# Designing an antibody against an acyl carrier protein

The target is an acyl carrier protein from Nostocaceae.

Target sequence: MTQQDIFNTVQAVVAKELANEQQKITLDANLIQDLGADYLDLIAMFQTLEDTFNTKIPHREAKQLVTVQQIVNYINQKVFI

Starting Fv, numbered sequentially along each chain: VH: EVQLQESGPSLVKPSQTLSLTCSVTGDSVTNGYWSWIRKFPGNKLEYMGYISHTGSTYYHPSLKSRISITRDTSKNQYYLQLNSVTTEDTATYYCASLQKGVWGAGTTVTVSS VL: DIVLTQSPATLSVTPGDSVSLSCRASQSINNNLHWYQQKSHESPRLLIKYASQLLSGIPSRFSGSGSGTDFTLSINSVETEDFGMYFCQQSNSSPQTFGGGTKLEIK

The two are predicted to dock like this:
């Protein structure tokens, strides 16, 4: 799975979980400030990401992932396929 | 410790189907991503594709019309099928989990009449 | 497809020499470049992921650098067990591709 594939997948998950148009979900988008996520949204989104990529994202690490780019980079390190 | 081992024929005739098995020990084939990679004569490597934890697959675009990657969870194995082979498919075939950092030893397959 | 060009094709050195192996990508792959070693009769071994991240258990004489299109694997003071083939791989864009390899051999 390439970084481009990971971005496309993250983009789809974020669009679904945060009820945003997919074209608004850019790499530099902030989950809270730009995409309007609250805490329940983030919990659901990270659970979906864990299931989608078959990986764990512990809460302390998830708290540091505030942009789409940071999520993509984190997952890219975990799912090196 | 996770280990992978390829098995299958060493000689296949042109136009036939190449079928290889990867036996996985030390982890479940339903955990992670399981790949096939081949090395041609002359040391050129090609990433062929994978099967995921959900059973979804990815295939190299040049192979998409003739490749299939499947699994049998009860045997803890996954498989490569490559249809309509030519002499250009002669290679050493590896099963691998890049996520887990493990490769099989490789199996050399010659396509010749 | 992203082409990875490795140079030189062959590098002949004496144990104790320090060497650098080059991998050049046909377009930017950011840091999505990985280095493998393959010794005779063995499977490939991942040495470095994401240009510069040394895997656990790999000797510290190995290091990687670069980003974008130009990447380097460095071996400080080559040891006899280091001889073999070295490949780069990119995971930036589909399909994933490998370089043609550099053979490190004893002079």
């Amino acid at each position: 799975m390439t970084q481009q594939d990971i971005f496309n997948t993250v983009q789809a998950v974020v669009a679904k979980e945060l009820a945003n148009e997919q074209q608004k979900i850019t790499l530099d988008a902030n989950l809270i400030q730009d995409l309007g996520a609250d805490y329940l949204d983030l919990i659901a989104m990270f659970q979906t990401l864990e299931d989608t990529f078959n990986t764990k994202i512990p809460h302390r690490e998830a708290k540091q992932l505030v942009t789409v780019q940071q999520i993509v980079n984190y997952i890219n390190q975990k799912v090196f396929i | 410790e996770v280990q992978l081992q390829e098995s299958g024929p060493s000689l296949v005739k042109p136009s036939q189907t190449l079928s290889l098995t990867c036996s996985v020990t030390g982890d479940s084939v339903t955990n992670g991503y399981w790949s096939w990679i081949r090395k041609f004569p002359g040391n050129k490597l090609e990433y062929m594709g994978y099967i995921s934890h959900t059973g979804s697959t990815y295939y190299h675009p040049s192979l998409k019309s003739r490749i299939s990657i499947t699994r049998d969870t009860s045997k803890n194995q996954y498989y490569l099928q490559l249809n309509s082979v030519t002499t250009e498919d002669t290679a050493t075939y590896y099963c691998a989990s890049l996520q887990k950092g493990v490769w099989g030893a490789g199996t050399t397959v010659t396509v010749s009449s | 497809d992203i082409v990875l060009t490795q140079s030189p094709a062959t590098l002949s050195v004496t144990p104790g020499d320090s060497v650098s192996l080059s991998c050049r990508a046909s377009q930017s792959i950011n840091n999505n470049l990985h280095w493998y070693q393959q010794k005779s009769h063995e499977s490939p071994r991942l040495l470095i992921k994401y240009a510069s991240q040394l895997l656990s258990g790999i000797p510290s004489r190995f290091s990687g650098s670069g980003s974008g299109t130009d990447f380097t694997l460095s071996i400080n003071s080559v040891e006899t067990e280091d001889f073999g083939m070295y490949f780069c791989q990119q995971s930036n864009s589909s399909p994933q591709t490998f370089g043609g390899g550099t053979k490190l051999e004893i002079k």

All structures and outcomes here come from computed predictions, with nothing measured.

## Heavy-chain aromatics and their neighbours

Heavy Y33 and Y50 both rest against target M1 and I81. How do the swaps Y33->F and Y50->W change affinity?

Result: They probably raise it, and this design becomes the template for further swaps. Both rings keep those contacts, and F33 also reaches target F53. Less polar rings plausibly suit this greasy patch.

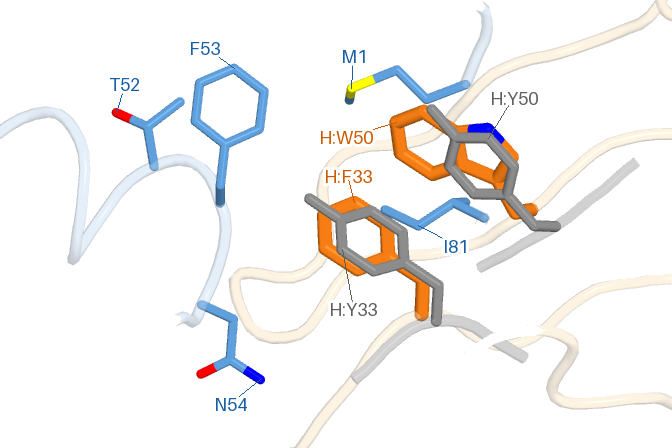
Heavy Y33->F and Y50->W near target M1, F53 and I81, with old side chains gray, new ones orange and the target blue. Here and below, any dashes link polar atoms that lie close in one sampled model; the text follows the consensus of the predictions, so the two can differ.

Heavy W50 covers target M1 and I81, while light N92 forms a backbone hydrogen bond with target Q4. Do heavy W50->Y and light N92->L make a weaker or stronger partner?

Result: Much weaker, it appears. L92 adds contact with target Q3, but Y50 leaves I81, whose backbone also loses hydrogen bonds. Poorer anchoring of the target's C-terminus may be responsible.

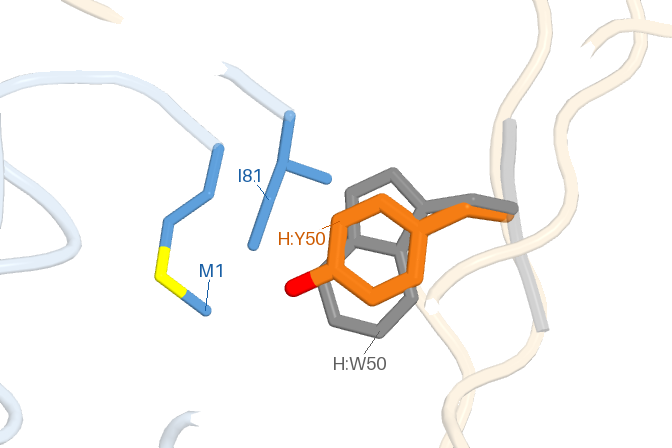
Heavy W50->Y beside target M1 and I81.

Heavy G32 grazes target N54, and light S93 grazes target T2 and Q4. With heavy G32->Q and light S93->V, how would the binder fare?

Result: Likely far better, and both swaps enter the template. Q32 still only brushes N54, but V93 packs against Q4, and heavy Q99 gains a hydrogen bond to target K78's backbone. Valine's branched surface may help, though neither swap is tested alone.

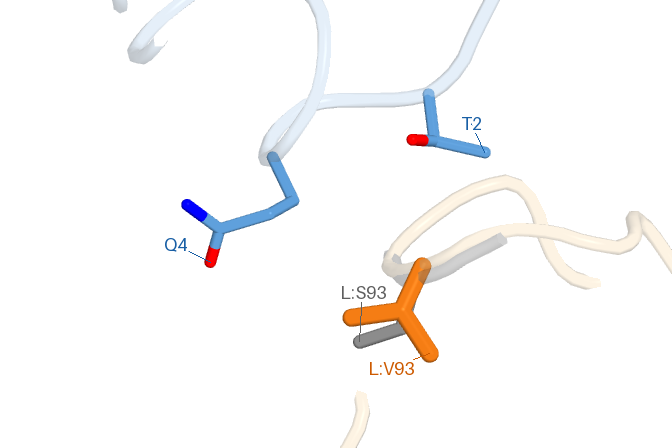
Light S93->V beside target T2 and Q4.

## CDR-H3 and the light loops

Heavy L98 nestles against target F80 and I81; light S94 hydrogen-bonds to target D5. What follows from heavy L98->H and light S94->T?

Result: Predicted affinity falls sharply. T94 adds hydrogen bonds, but H98 loses F80, and heavy Y47 and W50 lose I81. A flat, polar ring probably fills this hydrophobic space poorly.

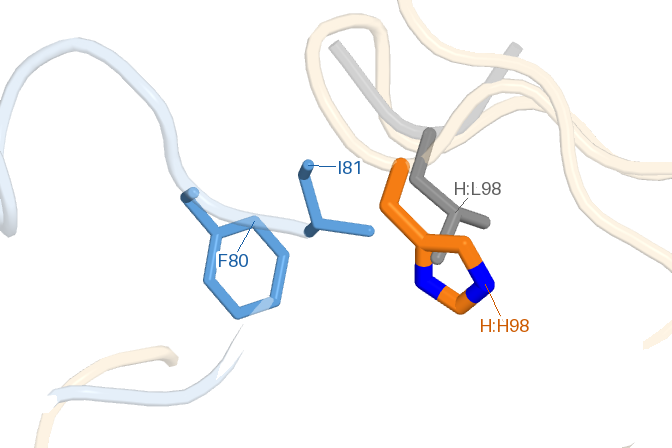
Heavy L98->H beside target F80 and I81.

Light N32 hydrogen-bonds to target Q3 and N76. What happens to binding with light N32->T and heavy L98->M, again replacing the leucine at target F80 and I81?

Result: It probably deteriorates badly. T32 loses both hydrogen bonds, and M98 trades F80 and I81 for target M1. Leucine's shape may matter as well as its greasiness.

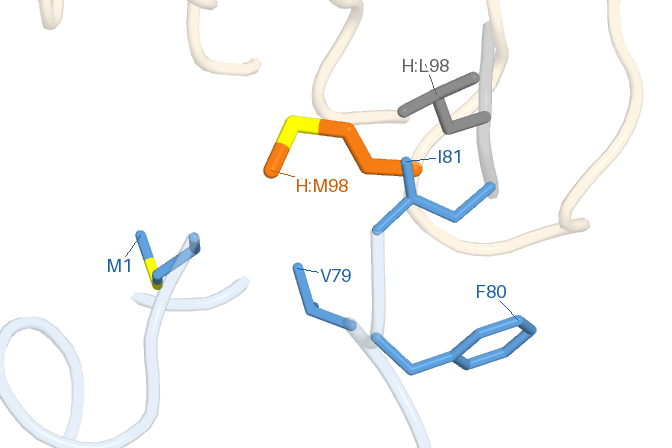
Heavy L98->M near target M1, F80 and I81.

Heavy G101 has no lasting target contact. Light Y50 lies against target N76 and Q77, hydrogen-bonding to N76's backbone. Do heavy G101->P and light Y50->H raise predicted binding?

Result: They do, and the template takes both. H50 keeps tyrosine's contacts and P101 stays clear of the target, so contacts don't explain the gain. Proline might stiffen the loop.

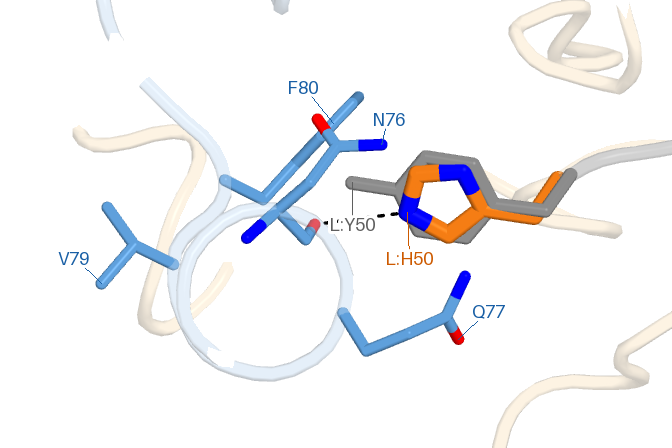
Light Y50->H beside target N76 and Q77.

## The heavy-chain loops

Heavy F33 touches target M1 and I81; heavy H53 leans on target N54 and hydrogen-bonds to target D51's backbone. How do F33->L and H53->N change affinity?

Result: They probably lower it greatly. N53 loses the hydrogen bond, and L33 shifts from I81 to target F80. Heavy Y47 and W50 also lose I81, suggesting a disturbed pocket.

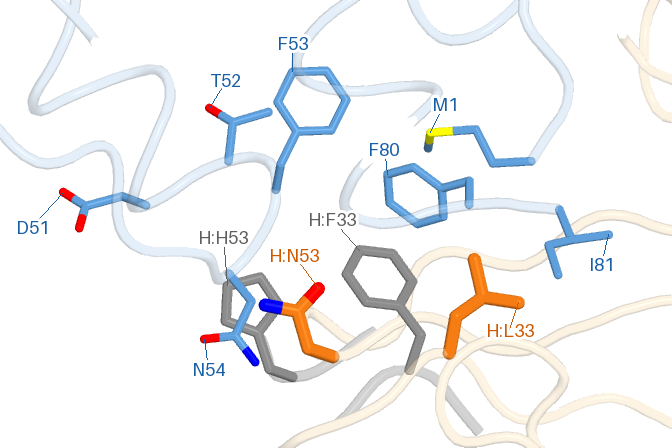
Heavy F33->L and H53->N near target M1, D51, N54, F80 and I81.

Heavy Q99 packs against target V79 and hydrogen-bonds to the backbone at K78 and F80; light S94 bonds to target D5. Do heavy Q99->A and light S94->N make a weaker or stronger partner?

Result: Far weaker, it appears. N94 keeps D5 and adds contacts, but A99 has no stable contact. Losing glutamine's hold on the target backbone is the likelier cause.

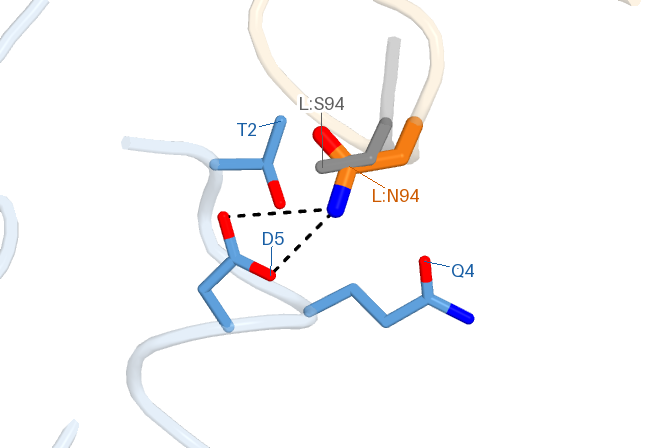
Light S94->N beside target T2, Q4 and D5.

Heavy H53 and Q99 both hydrogen-bond to target backbone, at D51 and at K78 and F80 respectively. How would H53->L with Q99->Y fare against the template?

Result: Likely much worse. Those bonds vanish, although Y99 finds target F53's backbone. Leucine's side chain cannot hydrogen-bond, and tyrosine presumably cannot mimic glutamine's amide.

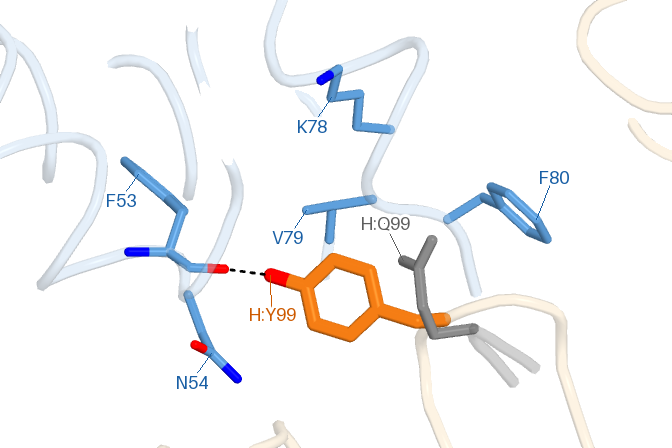
Heavy Q99->Y near target F53, K78, V79 and F80.

Light N30 only skims target Q3, while heavy L98 sits against target F80 and I81. What follows from heavy L98->D and light N30->T?

Result: Predicted affinity drops steeply. T30 remains peripheral. D98 makes a backbone hydrogen bond with I81, but it and the heavy aromatics no longer pack there. Placing a charge among hydrophobic groups is probably costly.

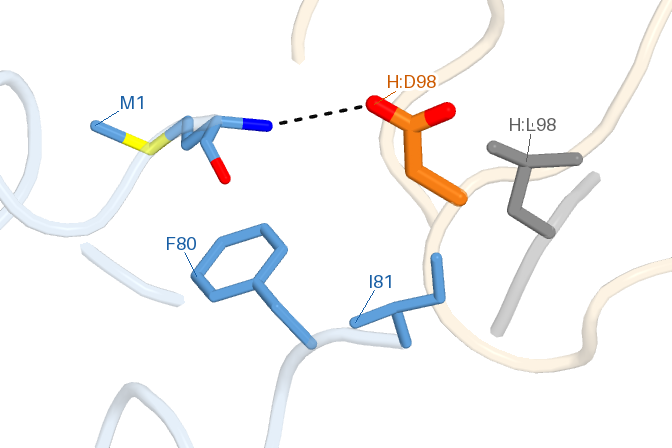
Heavy L98->D beside target F80 and I81.

Heavy F33 and L98 share target I81, also touching M1 and F80 respectively. What happens to binding with F33->P and L98->Y?

Result: It probably suffers greatly. P33 loses steady contact, while Y98 lies against target V79 and F80. Neither holds I81, suggesting that these shapes fit it poorly.

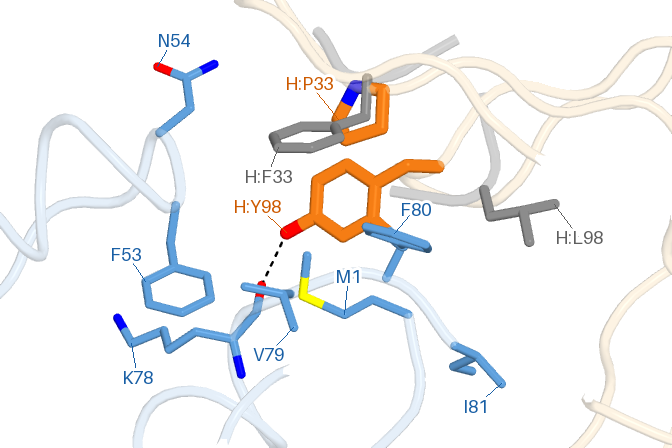
Heavy F33->P and L98->Y near target M1, V79, F80 and I81.

## The light-chain loops and their heavy neighbours

Light N32 hydrogen-bonds to target Q3 and N76; light Q96 touches target T2 and bonds to I81's backbone. Do N32->D and Q96->L raise predicted binding?

Result: They don't; they lower it considerably. D32 keeps only N76, and L96 only T2. Both swaps remove a side-chain hydrogen-bond donor, which may explain the loss.

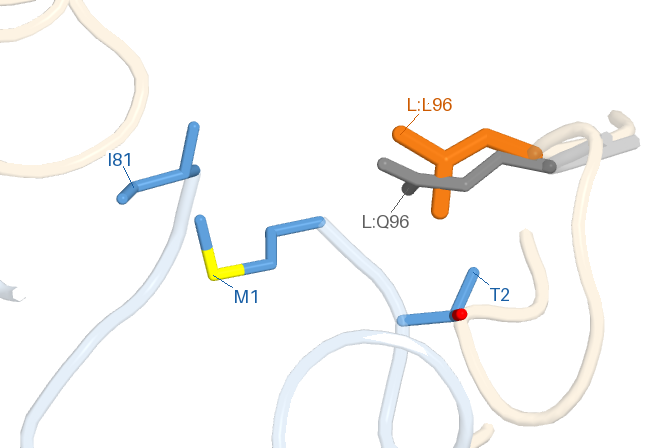
Light Q96->L near target T2 and I81.

Heavy W50 meets target M1 and I81, and light H50 meets target N76 and Q77. How does restoring both tyrosines, through heavy W50->Y and light H50->Y, change affinity?

Result: It probably lowers it sharply. Both tyrosines keep those contacts, but heavy Y47 loses I81, and heavy Q99 and light K49 lose contacts with target F80. The effect may be indirect.

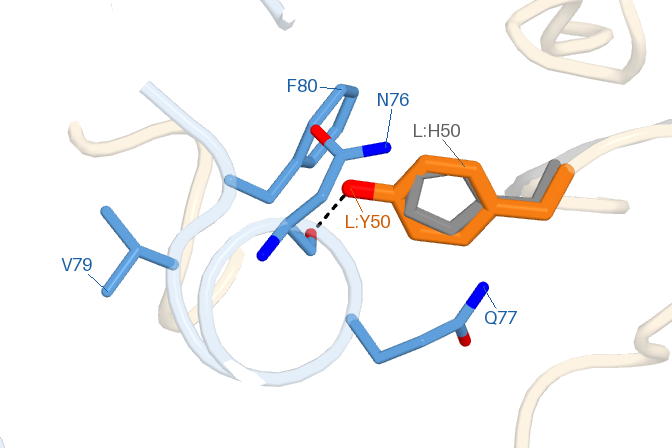
Light H50->Y beside target N76, Q77 and F80.

Heavy Q99 holds target K78 through F80, and light H50 sits on target N76 and Q77. Do heavy Q99->K and light H50->Y make a weaker or stronger partner?

Result: Much weaker, it appears. Y50 adds contact with F80, but K99 merely brushes the target. Lysine apparently cannot reproduce glutamine's backbone bonds.

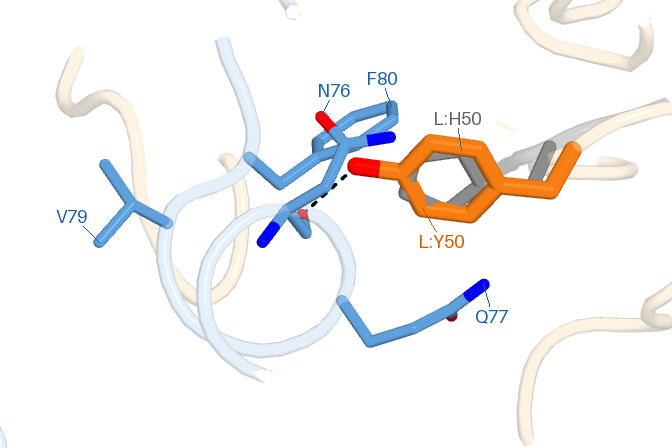
Light H50->Y near target N76, Q77 and F80.

Heavy L98 contacts target F80 and I81, and light S94 bonds to target D5. Were the binder to carry heavy L98->Q and light S94->R, how would it fare?

Result: Likely far worse. No reliable binding arrangement emerges, so contacts cannot explain the outcome.

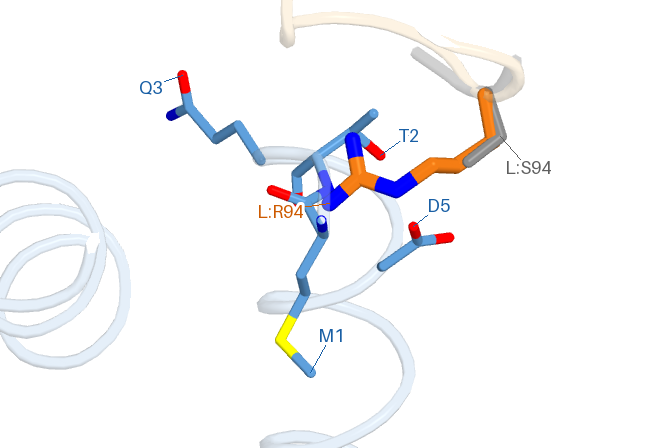
Light S94->R, overlaid on the template's pose, near target T2, Q3 and D5.

## The whole interface

The best design carries heavy G32->Q, Y33->F, Y50->W and G101->P, plus light Y50->H and S93->V. It is predicted to bind far better than the start, with a confidently modelled interface.

Final sequence: VH: EVQLQESGPSLVKPSQTLSLTCSVTGDSVTNQFWSWIRKFPGNKLEYMGWISHTGSTYYHPSLKSRISITRDTSKNQYYLQLNSVTTEDTATYYCASLQKPVWGAGTTVTVSS VL: DIVLTQSPATLSVTPGDSVSLSCRASQSINNNLHWYQQKSHESPRLLIKHASQLLSGIPSRFSGSGSGTDFTLSINSVETEDFGMYFCQQSNVSPQTFGGGTKLEIK

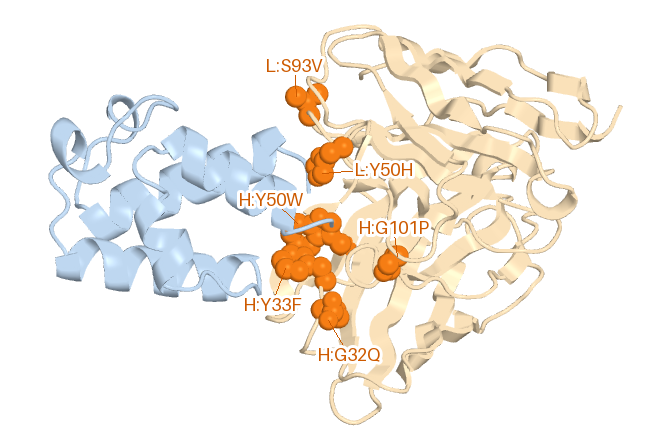
The final complex, with the target pale blue, the binder pale orange and changed side chains as orange spheres.

Because swaps come in pairs, individual preferences remain inferences. The predictions favor a hydrophobic cradle for target M1, F80 and I81: aromatic rings at heavy 33, 47 and 50, and leucine at heavy 98. Around it, they favor hydrogen-bonding side chains: heavy Q99 for the target's K78 and F80 backbone, heavy H53 for D51's backbone, light Q96 for I81's, and light N32 for Q3 and N76. Light H50 and V93 pack along the edges.

They disfavor replacing heavy L98, shrinking the rings at heavy 33 and 50, or giving up those hydrogen bonds, even for new contacts elsewhere.